# Minibinder side chains at the surface of a bacterial WGR domain-containing protein

The target was a bacterial WGR domain-containing protein, or possibly one domain of it.

Target sequence: MKLYKRIDSAIHFWETWDINEKKGAIHKGIVGKRGEYREVSSKLFSSFRKEIQKEIDDYCKDGYQEVEIEDHSTLLIEFLVDGMGTKEDVEKRTRLQDKMDDVLGWTGLGHCDGGSIGSGTMEVCCYVIDFETAKSVIQESLKNTEFSNYTRIFEEIEEYDEE

Starting binder: MPKEKPSDEQIWNAYLKAKEKFLESGKTVLIVVKTGDSTLYVEAAGTRANIYIYFSRKKGGYRR

Predicted structure:
């Protein structure tokens, strides 16, 4: 679960996930920065899930809310490949997808899901709550890595027909 | 985050299968790989040469 609230000129995030049957994680901060991480453990007479649910309820009362996937910007990271790409290209795309999911997750920006290969290019597709912040964070994270040879980072915009 | 996901081998095999079937037929091919909590889709669209690799079936999302 991931919640967001605009506070002044920033977007704040709060998120949680299960670590195991006895612990849950809480990660919060300002979108684009790594934020703060803590764990909540079950005790003899209280479950971490109940404690986390109380915190969820409190953040929702304070105006935090989920952002629908349709309200995310679609961010693409493009590379050149030969033709339909090689096994190495497919594996590189997967490593990039995993890296971007990690980078975007830890900065509260979003997640990475999929991409394509063929016709001389390959790309990784990310869904982010703020395109310019995500582009800046991604560019910094890819410097001096095997991924520094991307050709562009751009936003894909869907066109709607009104009838 | 997915707890389980397809291995590099599963992704490559799905990609290769989609590519081969598309090149043989020229028709849209969709390969579905289920792994724990995640479902991988590998799609060769009939009108485009690119092969799409994705987990979400978001409407109007990644459909290049």
């Amino acid at each position: 679960m991931k919640l967001y609230k605009r506070i002044d000129s920033a977007i704040h995030f709060w998120e949680t996930w299960d670590i195991n049957e006895k612990k849950g994680a809480i990660h919060k901060g300002i979108v684009g920065k790594r934020g703060e991480y803590r764990e909540v453990s079950s005790k003899l007479f209280s479950s971490f899930r109940k404690e986390i649910q109380k915190e969820i309820d409190d953040y929702c009362k304070d105006g935090y809310q989920e952002v629908e996937i349709e309200d995310h910007s679609t961010l693409l990271i493009e590379f050149l490949v030969d033709g339909m790409g090689t096994k190495e290209d497919v594996e590189k795309r997967t490593r990039l997808q995993d890296k971007m999911d990690d980078v975007l997750g830890w900065t509260g920006l979003g997640h990475c899901d999929g991409g394509s290969i063929g016709s001389g290019t390959m790309e990784v597709c990310c869904y982010v709550i703020d395109f310019e912040t995500a582009k800046s964070v991604i560019q910094e994270s890819l410097k001096n890595t095997e991924f520094s040879n991307y050709t562009r980072i751009f936003e894909e915009i869907e066109e709607y027909d009104e009838e | 985050m997915p707890k389980e996901k397809p291995s590099d081998e599963q992704i490559w095999n799905a990609y290769l299968k989609a590519k081969e079937k598309f090149l043989e037929s020229g028709k849209t091919v969709l390969i579905v790989v289920k792994t724990g909590d995640s479902t991988l889709y590998v799609e060769a669209a009939g009108t485009r040469a690119n092969i799409y690799i994705y987990f979400s079936r978001k409407k109007g999302g990644y459909r290049r």

All structures and outcomes here were computed, so they reflect predictions and not measured affinities.

## The first helix and the approach to strand 3

Round 1 put histidine in place of both Trp12 and Asn50 of the binder, and ranked worse than its parent, the starting design. Trp12, on the first helix, had rested against the target's Thr86, Lys87 and Val90, while the loop residue Asn50 had hydrogen-bonded to target Ser116. The variant could not be placed reliably, so its contacts offered no explanation.

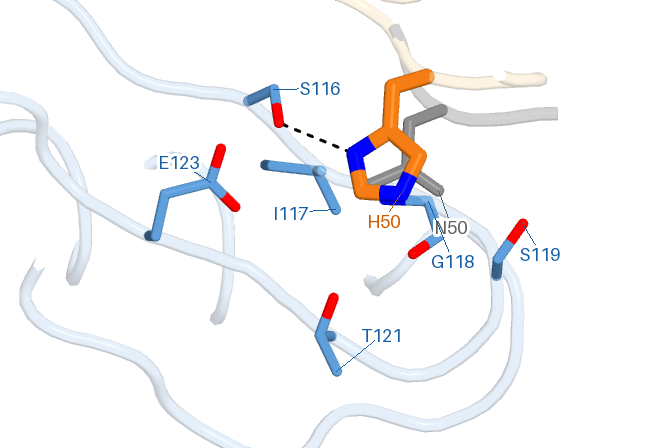
Histidine (orange) in place of Asn50 (gray), with target residues in blue, including Ser116, Ile117 and Gly118. Only one of the repeated predictions is pictured each time, with dashes for its possible hydrogen bonds; the discussion ignores those that don't recur across predictions.

Round 2 tried arginine in place of Lys19 and threonine in place of Asn50. Predicted affinity rose, and this became the parent. Arg19 still lay against target Met84 and added a hydrogen bond to the backbone of neighbouring Gly85. Thr50 bonded to target Ser119 instead of Ser116, and binder Ala49 also met Met84. Either change could have supplied the gain.

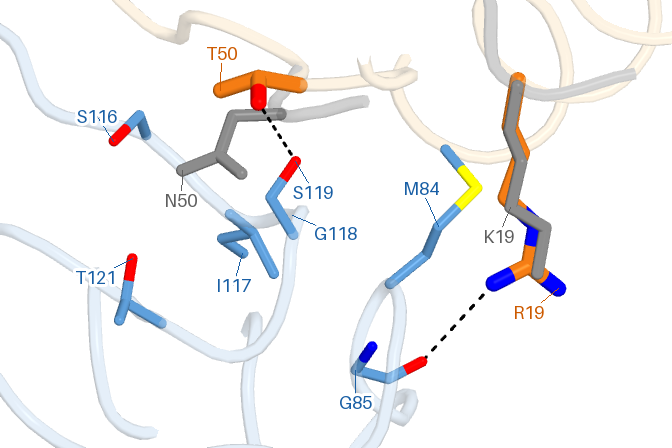
Threonine in place of Asn50 and arginine in place of Lys19, with target Met84, Gly85, Ser116 and Ser119.

With arginine in place of both Tyr52 and Lys59, round 3 improved the modelled interface, and both changes were carried forward. On strand 3, Arg52 only grazed target Ser116, where the tyrosine had packed, while the backbone of loop residue Arg59 bonded to target Tyr127. The benefit may have been indirect: binder Ile11 reached target Thr94, and binder Arg64 bonded to target Ser116 and Gly118, although the newly made Ala49 and Thr50 contacts disappeared.

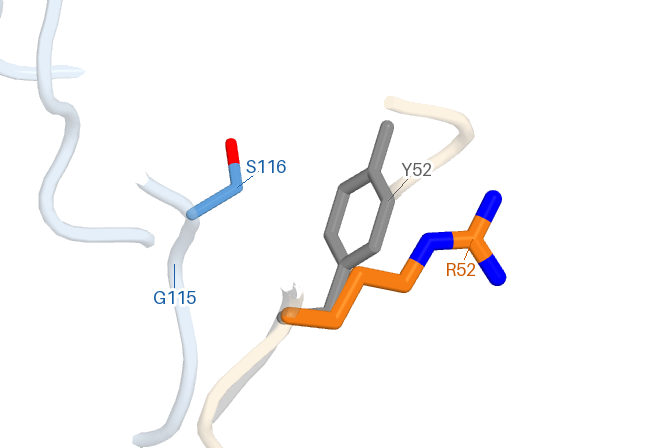
Arginine in place of Tyr52, with target Gly115 and Ser116.

## The C-terminal tail

In round 4, lysine in place of Gln10 and arginine in place of Tyr62 were predicted to be strongly deleterious. Helix position 10 made no lasting contact before or after. Tyr62, in the binder's tail, had lain against the target's Leu76, Gly115 and Cys125 and hydrogen-bonded to its Ser116 and Glu123. Arginine kept none of this and the binder moved, making the lost tyrosine the likelier cause.

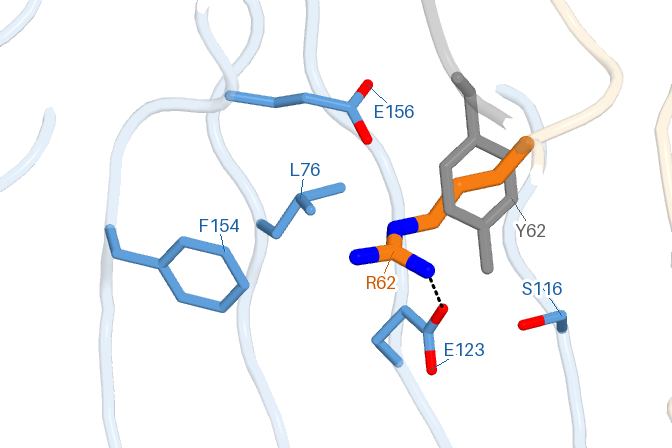
Arginine in place of Tyr62, with the old binder overlaid on the new pose near target Leu76, Ser116 and Glu123.

Round 5 introduced asparagine in place of Ser56 and phenylalanine in place of Tyr62, and ranked far worse. Strand position 56 kept its backbone bond to target Asp113. Phe62 still touched target Leu76 but, lacking a hydroxyl, lost the tyrosine's hydrogen bonds, and binder Arg64 let go of target Ser116, Gly118 and Thr121. The hydroxyl probably helped organize the tail's polar contacts.

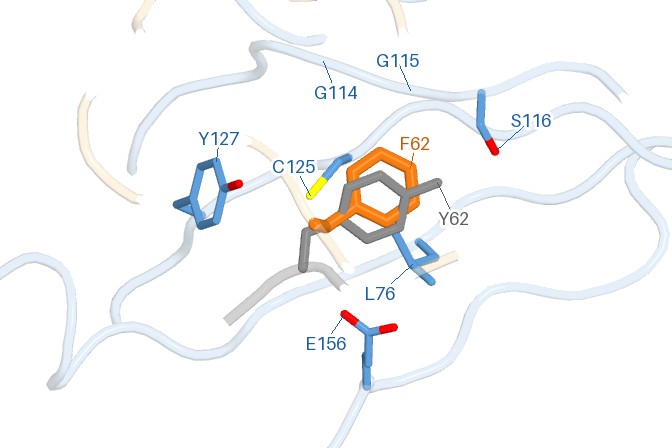
Phenylalanine in place of Tyr62, with target Leu76, Ser116 and Cys125.

Asparagine in place of Lys5 and serine in place of Arg64 lowered predicted affinity in round 6. Each removed a salt bridge near one end of the binder, from Lys5 to target Asp98 and from Arg64 to target Glu123. The binder repositioned and its Arg57 took up Asp98, apparently without making up the loss. Short, neutral side chains have neither the reach nor the charge for such pairings.

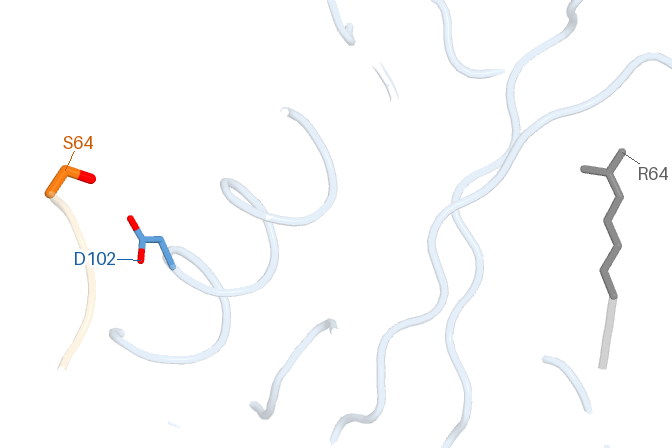
Serine in place of Arg64, with the old binder overlaid on the new pose and target Asp102 shown.

## The loops on either side of strand 3

Round 7 placed leucine in place of both Ile11 and Ala49, and the modelled interface deteriorated sharply. Leu11 touched target Val90 as well as Thr94, and Leu49 reached target Met84. However, Ala49's backbone pairing with target Ser119 vanished, the pose moved, and binder Arg64 lost its bonds to target Ser116 and Gly118. The extra hydrophobic contact seemingly came at the cost of alignment.

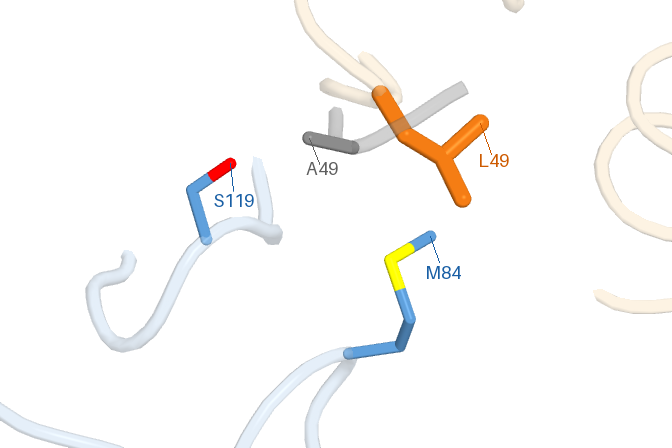
Leucine in place of Ala49, with target Met84 and Ser119.

The round 8 variant, with leucine in place of Ile51 and lysine in place of Arg59, was predicted to bind worse. Ile51 had touched target Met84 and paired with the backbone of target Ile117; Leu51 paired with Gly115 instead, suggesting that the binder had slipped along the target strand. Lys59 lost the bond to target Tyr127, and binder Tyr62 left target Leu76.

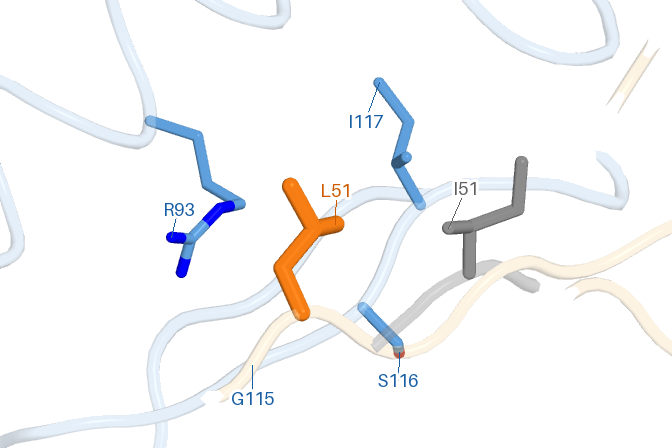
Leucine in place of Ile51, with the old binder overlaid on the new pose beside target Gly115, Ser116 and Ile117.

Round 9 used lysine in place of both Tyr62 and Arg63, and predicted affinity fell steeply. In the altered pose, Lys62 merely brushed target Trp17, and Lys63 had no stable partner. Since Arg63 had been only loosely engaged, the likelier problem was again a flexible, positive side chain replacing the tyrosine ring.

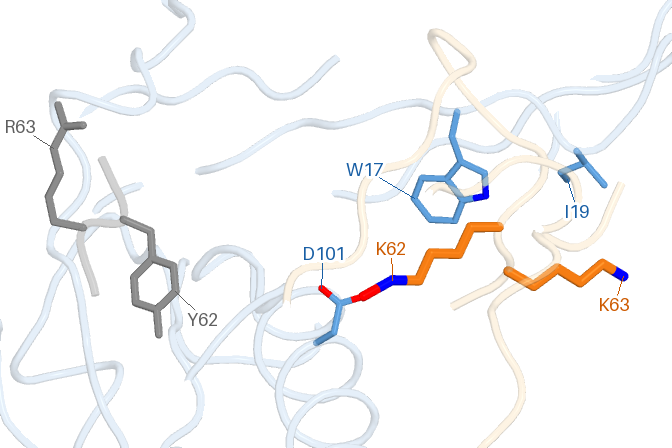
Lysine in place of Tyr62 and Arg63, with the old binder overlaid on the new pose and target Trp17, Ile19 and Asp101 shown.

Serine in place of Ala49 and methionine in place of Ile51 ranked better in round 10, giving a new parent. Both positions gave up their backbone pairing, though Met51 stayed against target Met84. The binder's strand slid by two residues: its Ile53 now paired with target Ile117, and its Phe55 with target Gly115. Binder Arg52, previously peripheral, hydrogen-bonded to the target's Ser116, Gly118 and Thr121 and formed a salt bridge with its Glu123. This new register plausibly explained the gain, but neither change was tested alone.

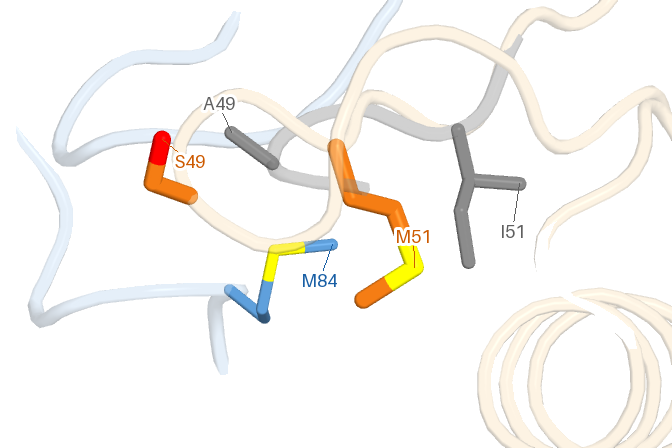
Methionine in place of Ile51 and serine in place of Ala49, with the old binder overlaid on the new pose near target Met84.

## The contacts around target Asp113

Round 11 combined histidine in place of Thr50 with alanine in place of Ser56, and was predicted to be deleterious. Before and after, position 50 only skimmed target Ser119, and position 56 target Asp113 and Gly114, so local contacts explained little. Farther off, binder Arg52 and Arg64 lost salt bridges to target Glu123 and Glu78, respectively, which may have mattered more.

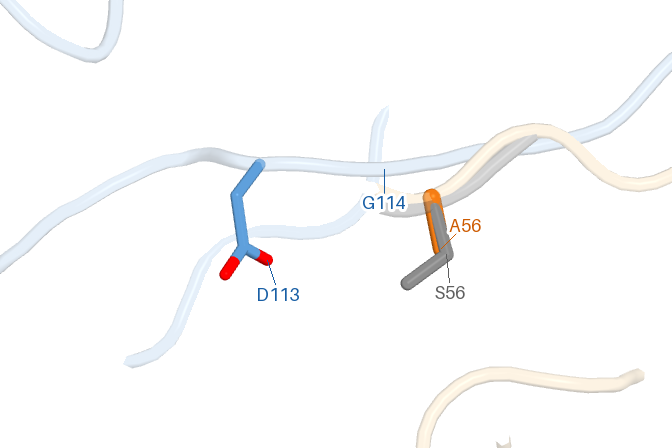
Alanine in place of Ser56, with target Asp113 and Gly114.

With methionine in place of Tyr15 and tyrosine in place of Arg57, the modelled interface deteriorated in round 12. On the helix, Met15 kept contact with target Val90 but lost the hydrogen bond to the target's Met84 backbone. In the loop, Tyr57 still lay against target Asp113 but could not reproduce arginine's salt bridges to that residue and Asp101. Either polar loss could have been responsible.

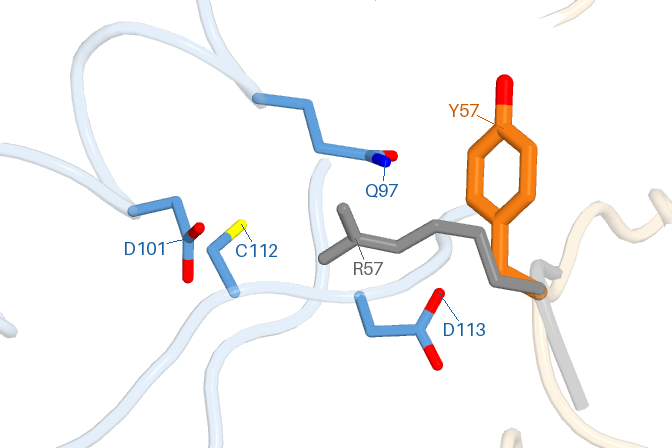
Tyrosine in place of Arg57, with target Asp101, Cys112 and Asp113.

Round 13, with proline in place of Met51 and threonine in place of Lys58, was predicted to be about neutral, and the parent was retained. Pro51 preserved the contact with target Met84, and position 58 stayed at the fringe of target Asp113. Proline has no backbone NH to donate, and was perhaps tolerated because position 51 no longer paired with the target strand.

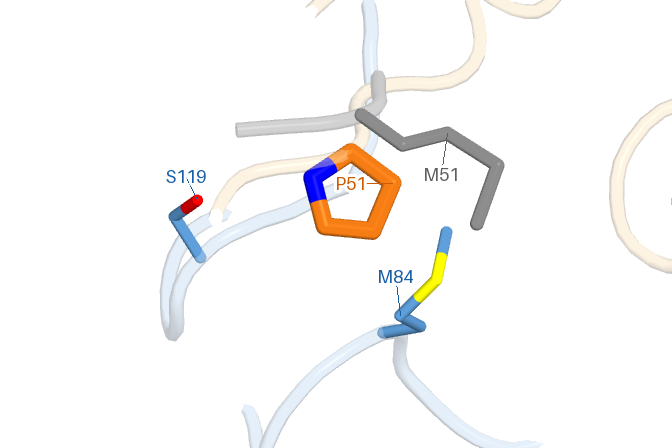
Proline in place of Met51, with target Met84 and Ser119.

Glutamine in place of Ile11 and lysine in place of Arg57 ranked worse in round 14. Gln11 gained a hydrogen bond to target Thr94 and closer contact with Val90. Lys57, despite its charge, lost the salt bridges to target Asp101 and Asp113 and the bond to the target's Cys112 backbone. Arginine's broad guanidinium group was probably better able to span these partners.

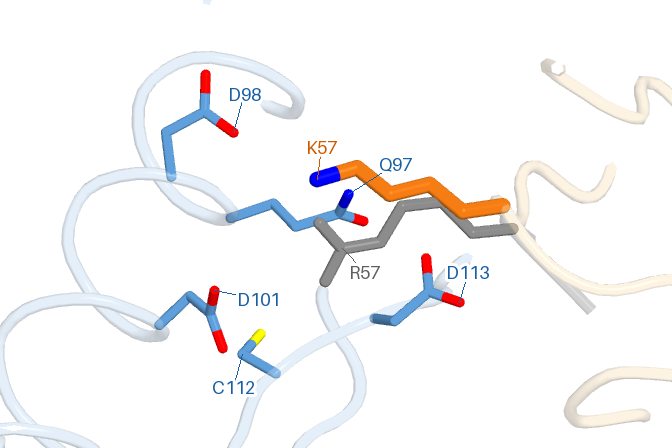
Lysine in place of Arg57, with target Asp101, Cys112 and Asp113.

## The aromatic side chains and strand 3

Round 15 brought glutamate in place of Trp12 and asparagine in place of Arg52, and was predicted to bind far worse. Glu12 formed a salt bridge with target Lys87, but gave up the packing against Thr86 and Val90 and sat near the target's like-charged Glu91. Asn52 bonded to target Ser119, losing arginine's links to Ser116, Thr121 and Glu123. Both changes plausibly contributed.

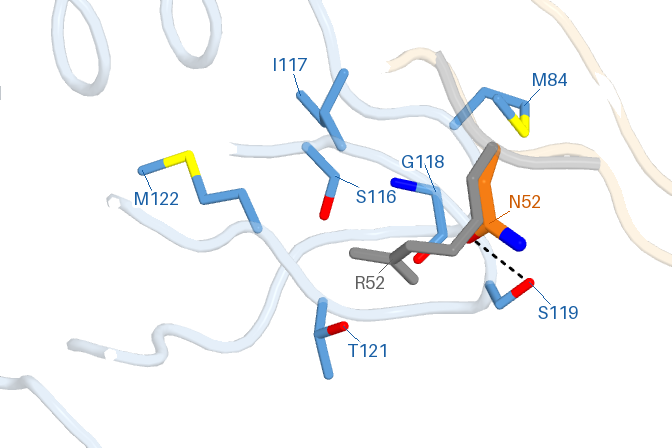
Asparagine in place of Arg52, with target Ser116, Gly118, Ser119 and Thr121.

In round 16, isoleucine in place of Met51 and tryptophan in place of Tyr62 caused a large fall in predicted affinity. Ile51 resumed its earlier backbone pairing with target Ile117, and binder Arg52 lost its bonds to target Ser116 and Gly118. Trp62 covered the target's Leu76, Gly115 and Cys125 but did not bond to its Glu123. The effects of register and ring could not be separated.

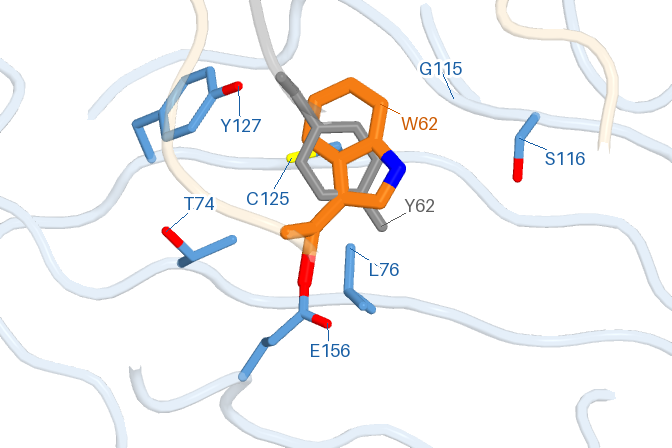
Tryptophan in place of Tyr62, with the old binder overlaid on the new pose near target Leu76, Gly115 and Cys125.

Round 17 paired isoleucine in place of Met51 with tryptophan in place of Phe55, and ranked far worse. Phe55 had nestled against target Arg93 and Ile117; the bulkier Trp55 lay against target Gln97 and Gly114, without the backbone pairing to Gly115. The earlier register returned and binder Arg52 lost the same bonds as in round 16. This suggested that Ile51 favored the old alignment, though the tryptophan may have added to the cost.

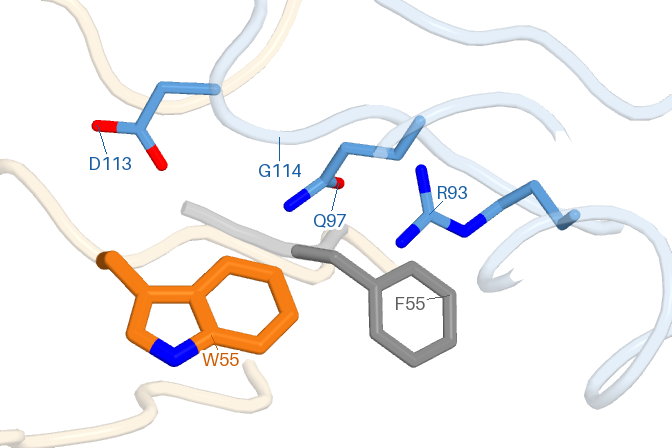
Tryptophan in place of Phe55, with the old binder overlaid on the new pose near target Arg93, Gln97 and Gly114.

## The interface as a whole

The best design came from round 10 and ranked far better than the start. It carried Arg19, Ser49, Thr50, Met51, Arg52 and Arg59, and its interface was predicted with confidence.

Final binder: MPKEKPSDEQIWNAYLKAREKFLESGKTVLIVVKTGDSTLYVEAAGTRSTMRIYFSRKRGGYRR

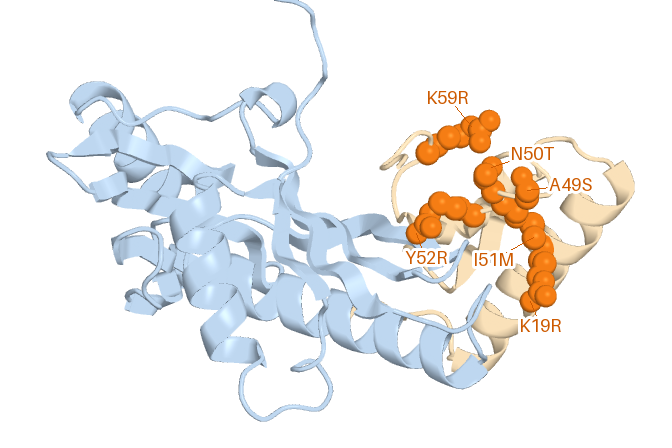
The final complex, with the target pale blue, the binder pale orange and side chains that differ from the start as orange spheres.

The predictions favored a binder strand paired through Ile53 and Phe55 with target Ile117 and Gly115, flanked by arginines facing the target's acids: Arg52 at Glu123, Arg57 at Asp101 and Asp113, and Arg64 at Glu78 and Glu123. At binder position 62 they favored tyrosine, which combined a ring for target Leu76 and Cys125 with a hydroxyl for Glu123. Every variant lacking it ranked far worse, although each carried a second change.

On the binder's helix, the preferred designs kept aromatic Trp12 and Tyr15 against target Val90, with nearby Lys5 meeting target Asp98. Binder position 51 suited a nonpolar residue, methionine or proline, that touched target Met84 without restoring the old register.

The predictions argued against leucine at binder position 49, an acid at 12, and trading away the bridging arginines. Even conservative changes, such as lysine in place of Arg57 or phenylalanine in place of Tyr62, appeared only in variants that ranked below their parents.